User: The target is a helix-turn-helix domain-containing protein from Paenibacillus.

Target sequence: MEREQKFGRAFAILNVMASRVFEKGKPLPAWTSLSRLGQKPMDTLVRAHNDVMQYAHKFGAHELMLMDMLDEIVGEMEESEYNNDPLAARYLHPFHAQQHALDGIMSVEEAAELWGLAPGTVKNYCLSGKVLARKIGRDWAIEKNQPNPRQK

Starting minibinder sequence: MTPEELFSSARRILAENPDDEEAKKILKILRKFNRFVRRIRRRRRGGGDDDDDDFFDSFFFARESIFVRLFLRYRRRR

Here is the predicted structure of the unmutated complex.
Amino acid sequence: MEREQKFGRAFAILNVMASRVFEKGKPLPAWTSLSRLGQKPMDTLVRAHNDVMQYAHKFGAHELMLMDMLDEIVGEMEESEYNNDPLAARYLHPFHAQQHALDGIMSVEEAAELWGLAPGTVKNYCLSGKVLARKIGRDWAIEKNQPNPRQK
Amino acid sequence: MTPEELFSSARRILAENPDDEEAKKILKILRKFNRFVRRIRRRRRGGGDDDDDDFFDSFFFARESIFVRLFLRYRRRR
């Protein structure tokens, strides 16, 4: 995975976290502007993470899943990729692709609510393969586009 | 008291409530936050910039502040 792809995906994850936890009606931090994300990408990554973490009291299973997805990407970065060299504009492709893909997944808690099941039951279905899901760290990313496992 | 001592004390108190879903969530958040910090520290060595001290101080302050607020909120509800 190229450096631009890693940063683009990481920023998309943080942007989705921000959209879920930031207070409505307040000014957005400058890094939420796409025109600025690529200029000092290492500094921007840390500032964005810190800004989102100010709202950690609002985190649920979905935000924990997103943190594990972010950690997976950051863990794959090479030491030489962690600098402020500007990103080439092609980083926007993986940014938008990742942001779009995140609309198609849900957390264990969200699936439980959607399907009328206990969260423990949903987690067991993830473990057994009864539902389409991917384990990410200690969390599950569950595909939204699948039938209720209890019905049909 | 150092931030590390504060984290250790609070982590111990939260871990003494293994069936408490809120305590478990706070510990998960802290674990993931610390992992992110460790990865960033290990990987910034090649970036040599005067802003590194400000970046580090900001990161440290945010972590301490976030955890203290989460822990104090947890304690107030118990």

Expert: All structures and outcomes discussed here are computed predictions, not laboratory measurements.

User: In the binder's second helix, Lys32 touches target Leu64 and Met67 and forms salt bridges with Asp68 and Asp139, while Arg43 meets target Tyr82 and hydrogen-bonds to the Gly75 and Met77 backbone. Does Lys32Glu+Arg43Gln favour or disfavour binding?

Expert: It is predicted to disfavour binding strongly, and the variant cannot be placed reliably. A glutamate facing two target aspartates probably turns attraction into repulsion, though Arg43Gln may contribute.

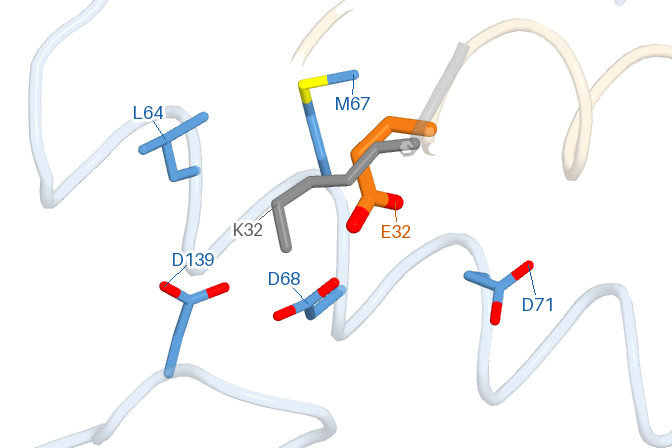
Lys32Glu overlaid on the parent's pose near target Leu64, Met67, Asp68 and Asp139, with the old side chain gray, the new one orange and target residues blue. Throughout, dashed lines are the polar contacts of just the one model drawn; a bond that most other predictions lack is treated as absent in the text.

User: Binder Phe33 rests against target His49 and Met53. Is Phe33Ile+Arg43Leu tolerated without loss of affinity?

Expert: Yes, predicted affinity is about unchanged. Ile33 keeps only Met53, and Leu43 trades the backbone hydrogen bonds for contact with target Met77, Glu78 and Tyr82. Both sites seem to accept an aliphatic side chain, although a gain could be masking a loss.

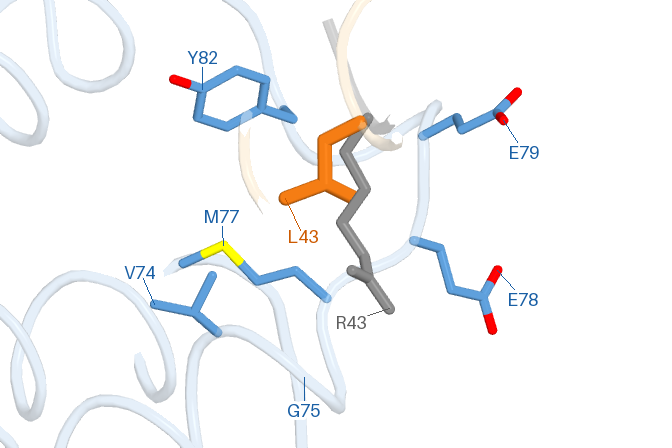
Arg43Leu beside target Met77, Glu78 and Tyr82.

User: Binder Lys25 hydrogen-bonds to the backbone of target Phe59, and Ile40 touches target Met42 and Tyr82. Would Lys25Gln+Ile40Thr make the binder better?

Expert: Probably not; it looks far worse, with no dependable binding arrangement. Threonine may cover that nonpolar patch poorly, and the shorter glutamine may miss the backbone, but the effects cannot be separated.

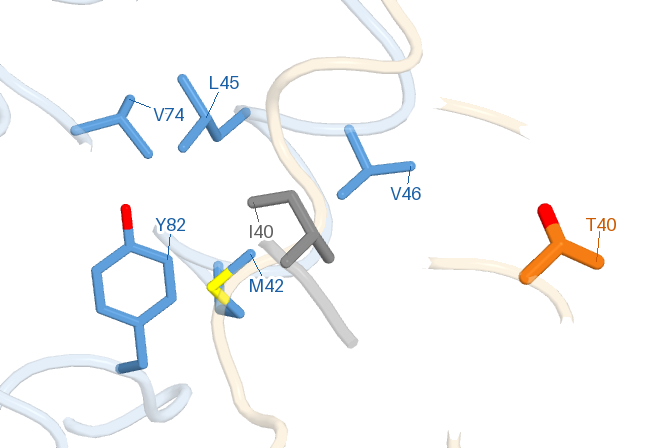
Ile40Thr overlaid on the parent's pose near target Met42, Val46 and Tyr82.

User: The binder's own Phe59, in its third helix, contacts target Val46 and Asn50. What does Lys32Ser+Phe59Leu do to binding?

Expert: Nothing notable; predicted binding holds steady. Leu59 keeps Val46. Ser32 gives up both salt bridges but touches target Met67 and hydrogen-bonds to Asp71. Binder Lys28 now pairs with target Asp68, which may compensate. The starting design remains the parent sequence.

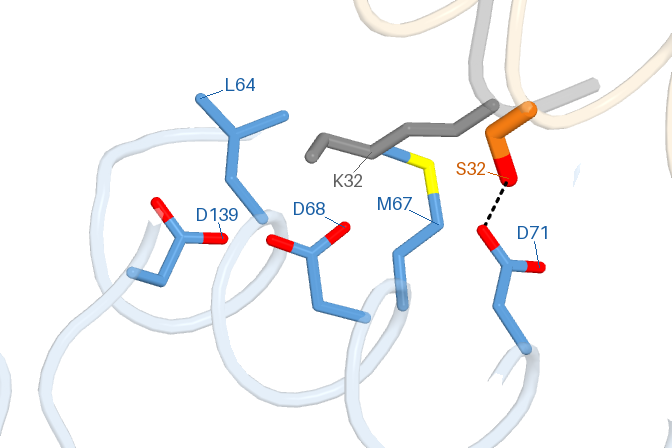
Lys32Ser with target Met67, Asp68, Asp71 and Asp139.

User: Binder Ile29 lies against target Phe59, and Phe36 against target His49, Leu70 and Val74. Is Ile29Met+Phe36Pro predicted to improve on the parent sequence?

Expert: No, it is a large step backward, and no trustworthy complex emerges. Proline is the likelier cause, since it removes the aromatic ring and tends to disrupt a helix.

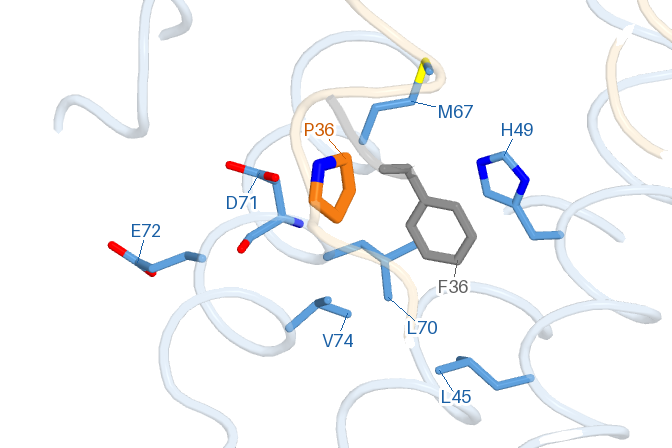
Phe36Pro overlaid on the parent's pose near target His49, Leu70 and Val74.

User: Binder Arg39 forms a salt bridge with target Asp71 and touches Val74 and Gly75, while binder Ser58 has no lasting target contact. Is Arg39Tyr+Ser58Thr a downgrade?

Expert: No, it is predicted to be essentially a lateral move. Tyr39 covers the same target residues without the salt bridge, and Thr58 makes no stable contact either. At 39, reach may matter more than charge.

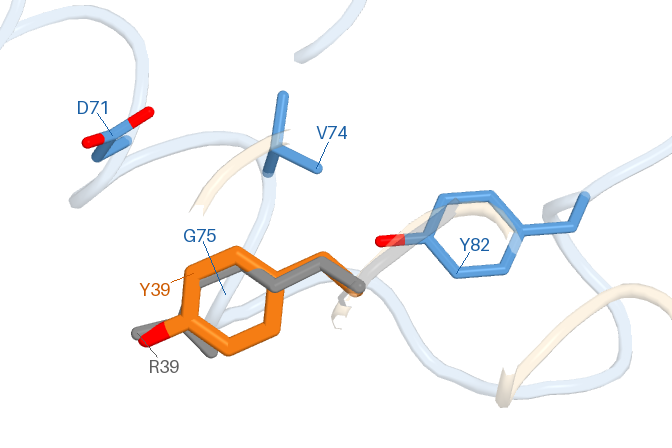
Arg39Tyr beside target Asp71, Val74 and Gly75.

User: The parent sequence still has Arg43 by target Gly75, Met77 and Tyr82, and Phe59 by target Val46 and Asn50. Comment on whether Arg43Leu+Phe59Leu favours binding.

Expert: The prediction is that it does, and this becomes the parent sequence. Leu43 meets target Met77, Glu78 and Tyr82, while Leu59 only grazes its partners. Binder Phe36 and Ile40 shift onto target Val46, Phe36 leaves Leu70 and Val74, and binder Arg44 reaches target Tyr82. The binder may be settling into a better fit. Each mutation was neutral with a different companion, so neither earns the credit alone.

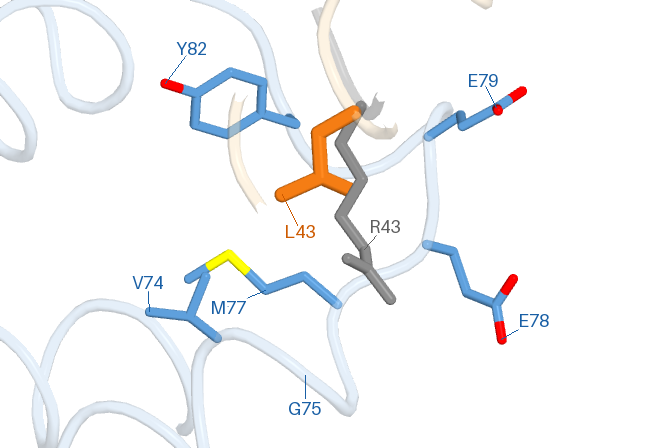
Arg43Leu near target Gly75, Met77, Glu78 and Tyr82.

User: Binder Phe36 now touches target Val46 and His49, and binder Phe55 also touches Val46. Is Phe36His+Phe55Met tolerated?

Expert: No, much of the predicted affinity is lost. Met55 retains Val46, but His36 leaves it, contacting target His49, Leu70 and Asp71 and hydrogen-bonding to the Met67 backbone. Binder Ile40 loses Val46 too. The new polar bond apparently cannot replace that hydrophobic packing.

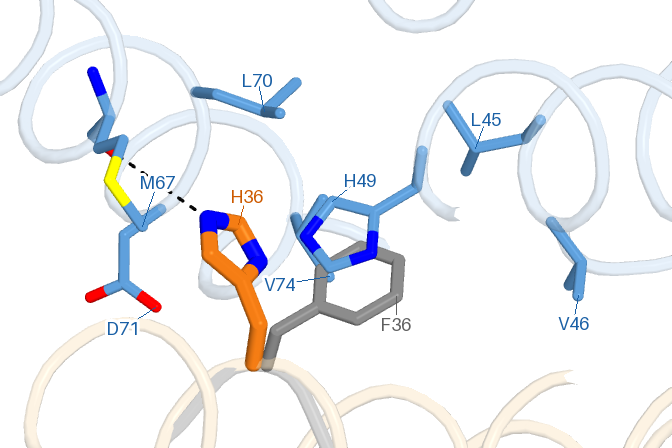
Phe36His among target Val46, His49, Met67, Leu70 and Asp71.

User: Binder Arg44 lies against target Met42 and Tyr82. Would Phe36Gln+Arg44Val make the binder better?

Expert: Probably not; the model rates it far worse. Gln36 hydrogen-bonds to target His49, Asp71 and the Met67 backbone but loses Val46. Val44 has no consistent contact, and binder Ile40 slips off target Tyr82. Again, added hydrogen bonds seem a poor exchange for nonpolar contact.

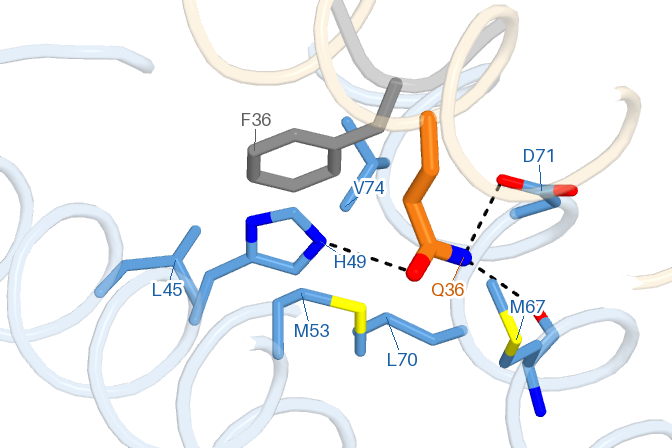
Phe36Gln beside target His49, Met67 and Asp71.

User: What does Phe36Asp+Phe55Leu, which changes both phenylalanines touching target Val46, do to binding?

Expert: It weakens predicted binding sharply, leaving the binder's position uncertain. Aspartate would put a negative charge in a largely hydrophobic site near target Asp71, which seems more disruptive than the conservative change at 55.

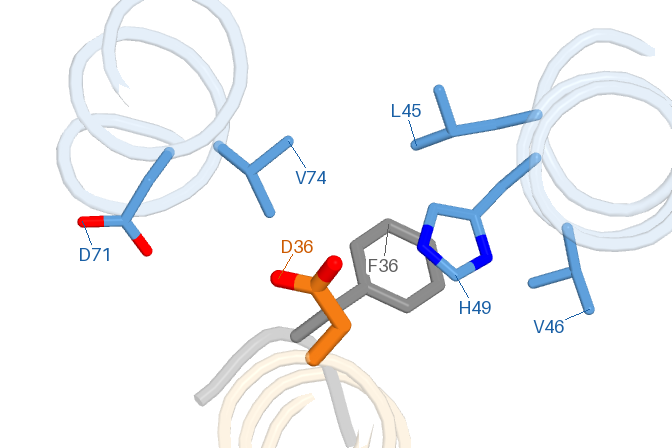
Phe36Asp overlaid on the parent's pose near target Val46, His49 and Asp71.

User: Binder Lys32 pairs with target Asp68 and Asp139, and Leu43 touches target Met77, Glu78 and Tyr82. Is Lys32Arg+Leu43Ile an improvement?

Expert: No, it is a predicted step backward. Arg32 keeps the lysine's contacts, but Ile43 holds only Tyr82. Binder Phe36 also loses target Val46, and Arg44 loses Tyr82. Isoleucine's branching near the backbone may fit less well, though the arginine cannot be cleared.

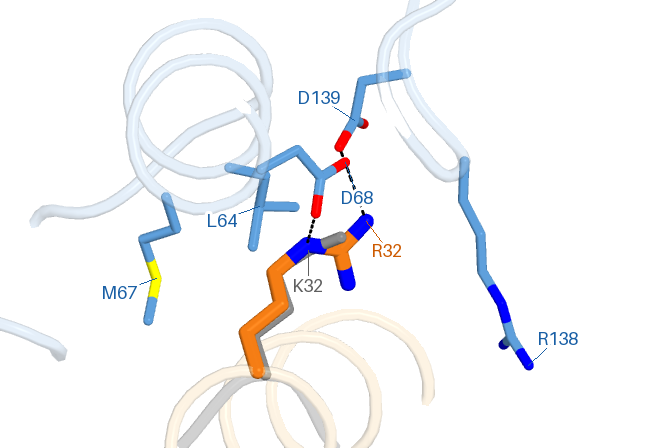
Lys32Arg with target Leu64, Met67, Asp68 and Asp139.

User: Binder Lys28 touches target Leu64, while Gly47, in the loop after the second helix, has no regular target contact. Should Lys28Asp+Gly47Arg be considered a downgrade?

Expert: No, it is a predicted upgrade, and both mutations enter the parent sequence. Arg47 reaches target Met42, plausibly extending the interface. Asp28 sits near the like-charged target Asp139, so its contacts do not explain the gain, and neither mutation is tested alone.

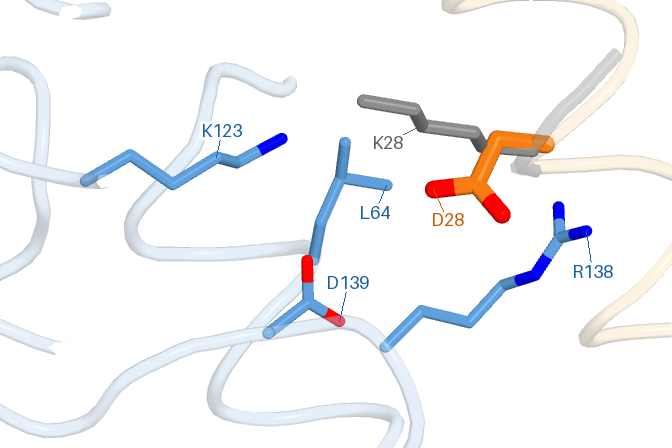
Lys28Asp near target Leu64, Arg138 and Asp139.

User: Binder Phe33 contacts target His49 and Met53, and Arg35 forms salt bridges with target Asp68 and Asp71. Does Phe33His+Arg35Gln favour or disfavour binding?

Expert: It disfavours binding in the model. His33 keeps only Met53, Gln35 merely brushes Asp71, and binder Phe36 loses target Val46. Since Ile33 also dropped His49 without evident harm, the lost salt bridges or histidine's polarity are likelier causes.

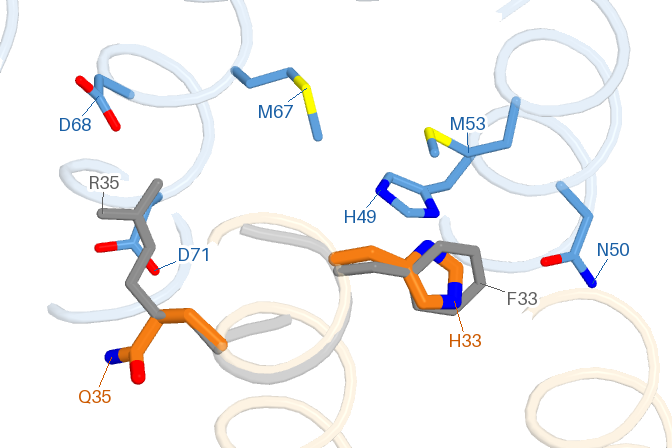
Phe33His and Arg35Gln with target His49, Met53, Asp68 and Asp71.

User: Binder Arg45 forms a salt bridge with target Glu79, close to Leu43's site on Met77, Glu78 and Tyr82. Is Leu43Phe+Arg45Glu tolerated?

Expert: No, predicted affinity falls steeply. Phe43 touches Met77, Glu79 and Tyr82, while Glu45 loses the salt bridge. Binder Arg42 also loses its hydrogen bonds to the target Gly75 and Met77 backbone. Charge reversal beside an acidic stretch, the bulkier ring, or both may be responsible.

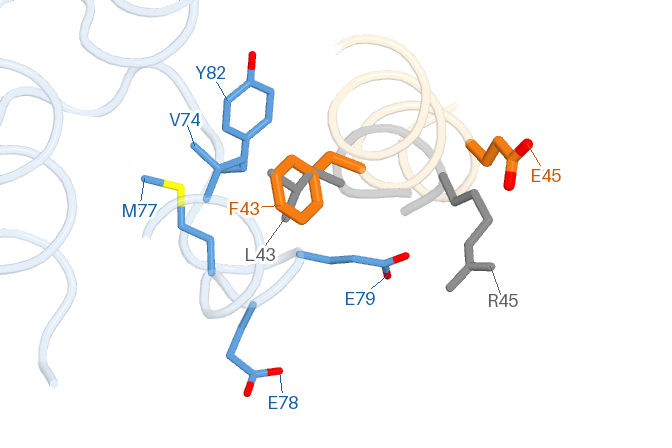
Leu43Phe and Arg45Glu near target Met77, Glu78, Glu79 and Tyr82.

User: Binder Ile40 touches target Val46 and Tyr82, sharing the latter with Leu43. Would Ile40His+Leu43Trp make the binder better?

Expert: Probably not; the prediction is far worse. His40 keeps both partners, adds target Met42 and hydrogen-bonds to Tyr82, while Trp43 meets Glu79 and Tyr82 but loses Met77 and Glu78. As in the Phe43 variant, binder Arg42 loses its bond to target Gly75 and Arg35 its bridge to Asp68, suggesting that large rings here displace the helix.

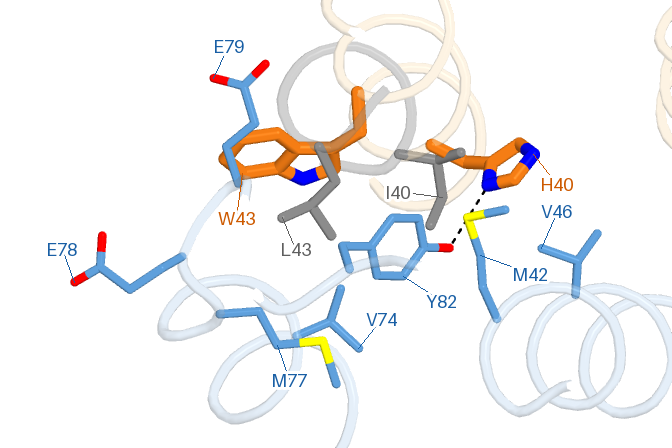
Ile40His and Leu43Trp among target Met42, Val46, Glu79 and Tyr82.

User: Binder Phe33 still meets target His49 and Met53, and Arg39 meets target Asp71, Val74 and Gly75. What does Phe33Thr+Arg39Thr do to binding?

Expert: It is expected to weaken binding. Thr33 only skims the target, and Thr39 retains just Val74. Binder Arg35 loses both salt bridges, and Phe36 loses target Val46. Threonine is probably too short where isoleucine at 33 and tyrosine at 39 sufficed.

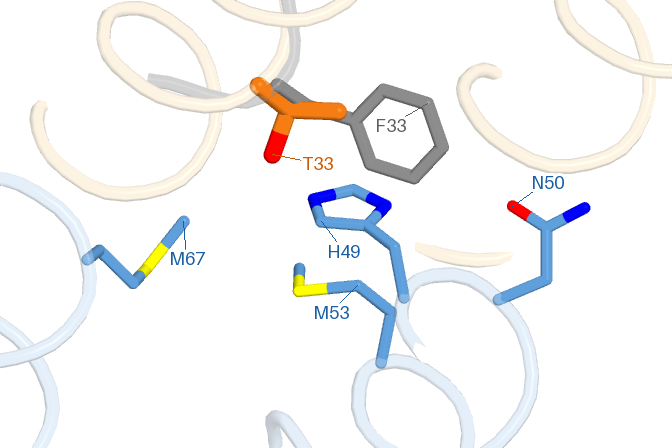
Phe33Thr near target His49, Met53 and Met67.

User: Which design is best overall, and what does this target want from a binder?

Expert: The best carries Lys28Asp+Arg43Leu+Gly47Arg+Phe59Leu. It is predicted to bind far better than the start, with a confidently modelled interface.

Final sequence: MTPEELFSSARRILAENPDDEEAKKILDILRKFNRFVRRIRRLRRGRGDDDDDDFFDSLFFARESIFVRLFLRYRRRR

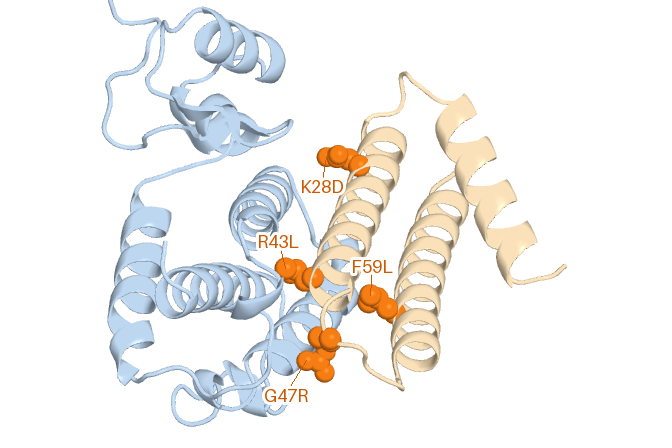
The final complex, with the target pale blue, the binder pale orange and side chains that differ from the start as orange spheres.

The predictions favour a hydrophobic face on the binder's second helix: Phe36 against target Val46 and His49, Ile40 against Val46 and Tyr82, a sizeable nonpolar residue at 33 against Met53, and Leu43 against Met77, Glu78 and Tyr82.

Around that face, they favour positive side chains at binder 32, 35 and 45, facing target Asp68, Asp71, Glu79 and Asp139, although serine can pass at 32. Position 39 suits a long residue, arginine or tyrosine, and Arg47 adds contact with target Met42. In the third helix, binder Phe55 helps cover target Val46, while Ile66, Arg69, Leu70 and Arg73, never varied, line the target from Met53 to His57.

The predictions argue against proline or polar residues at binder 36, polar residues at 33 and 40, isoleucine or large rings at 43, and glutamate at 32 or 45. Every variant changes two residues, so these preferences remain inferences.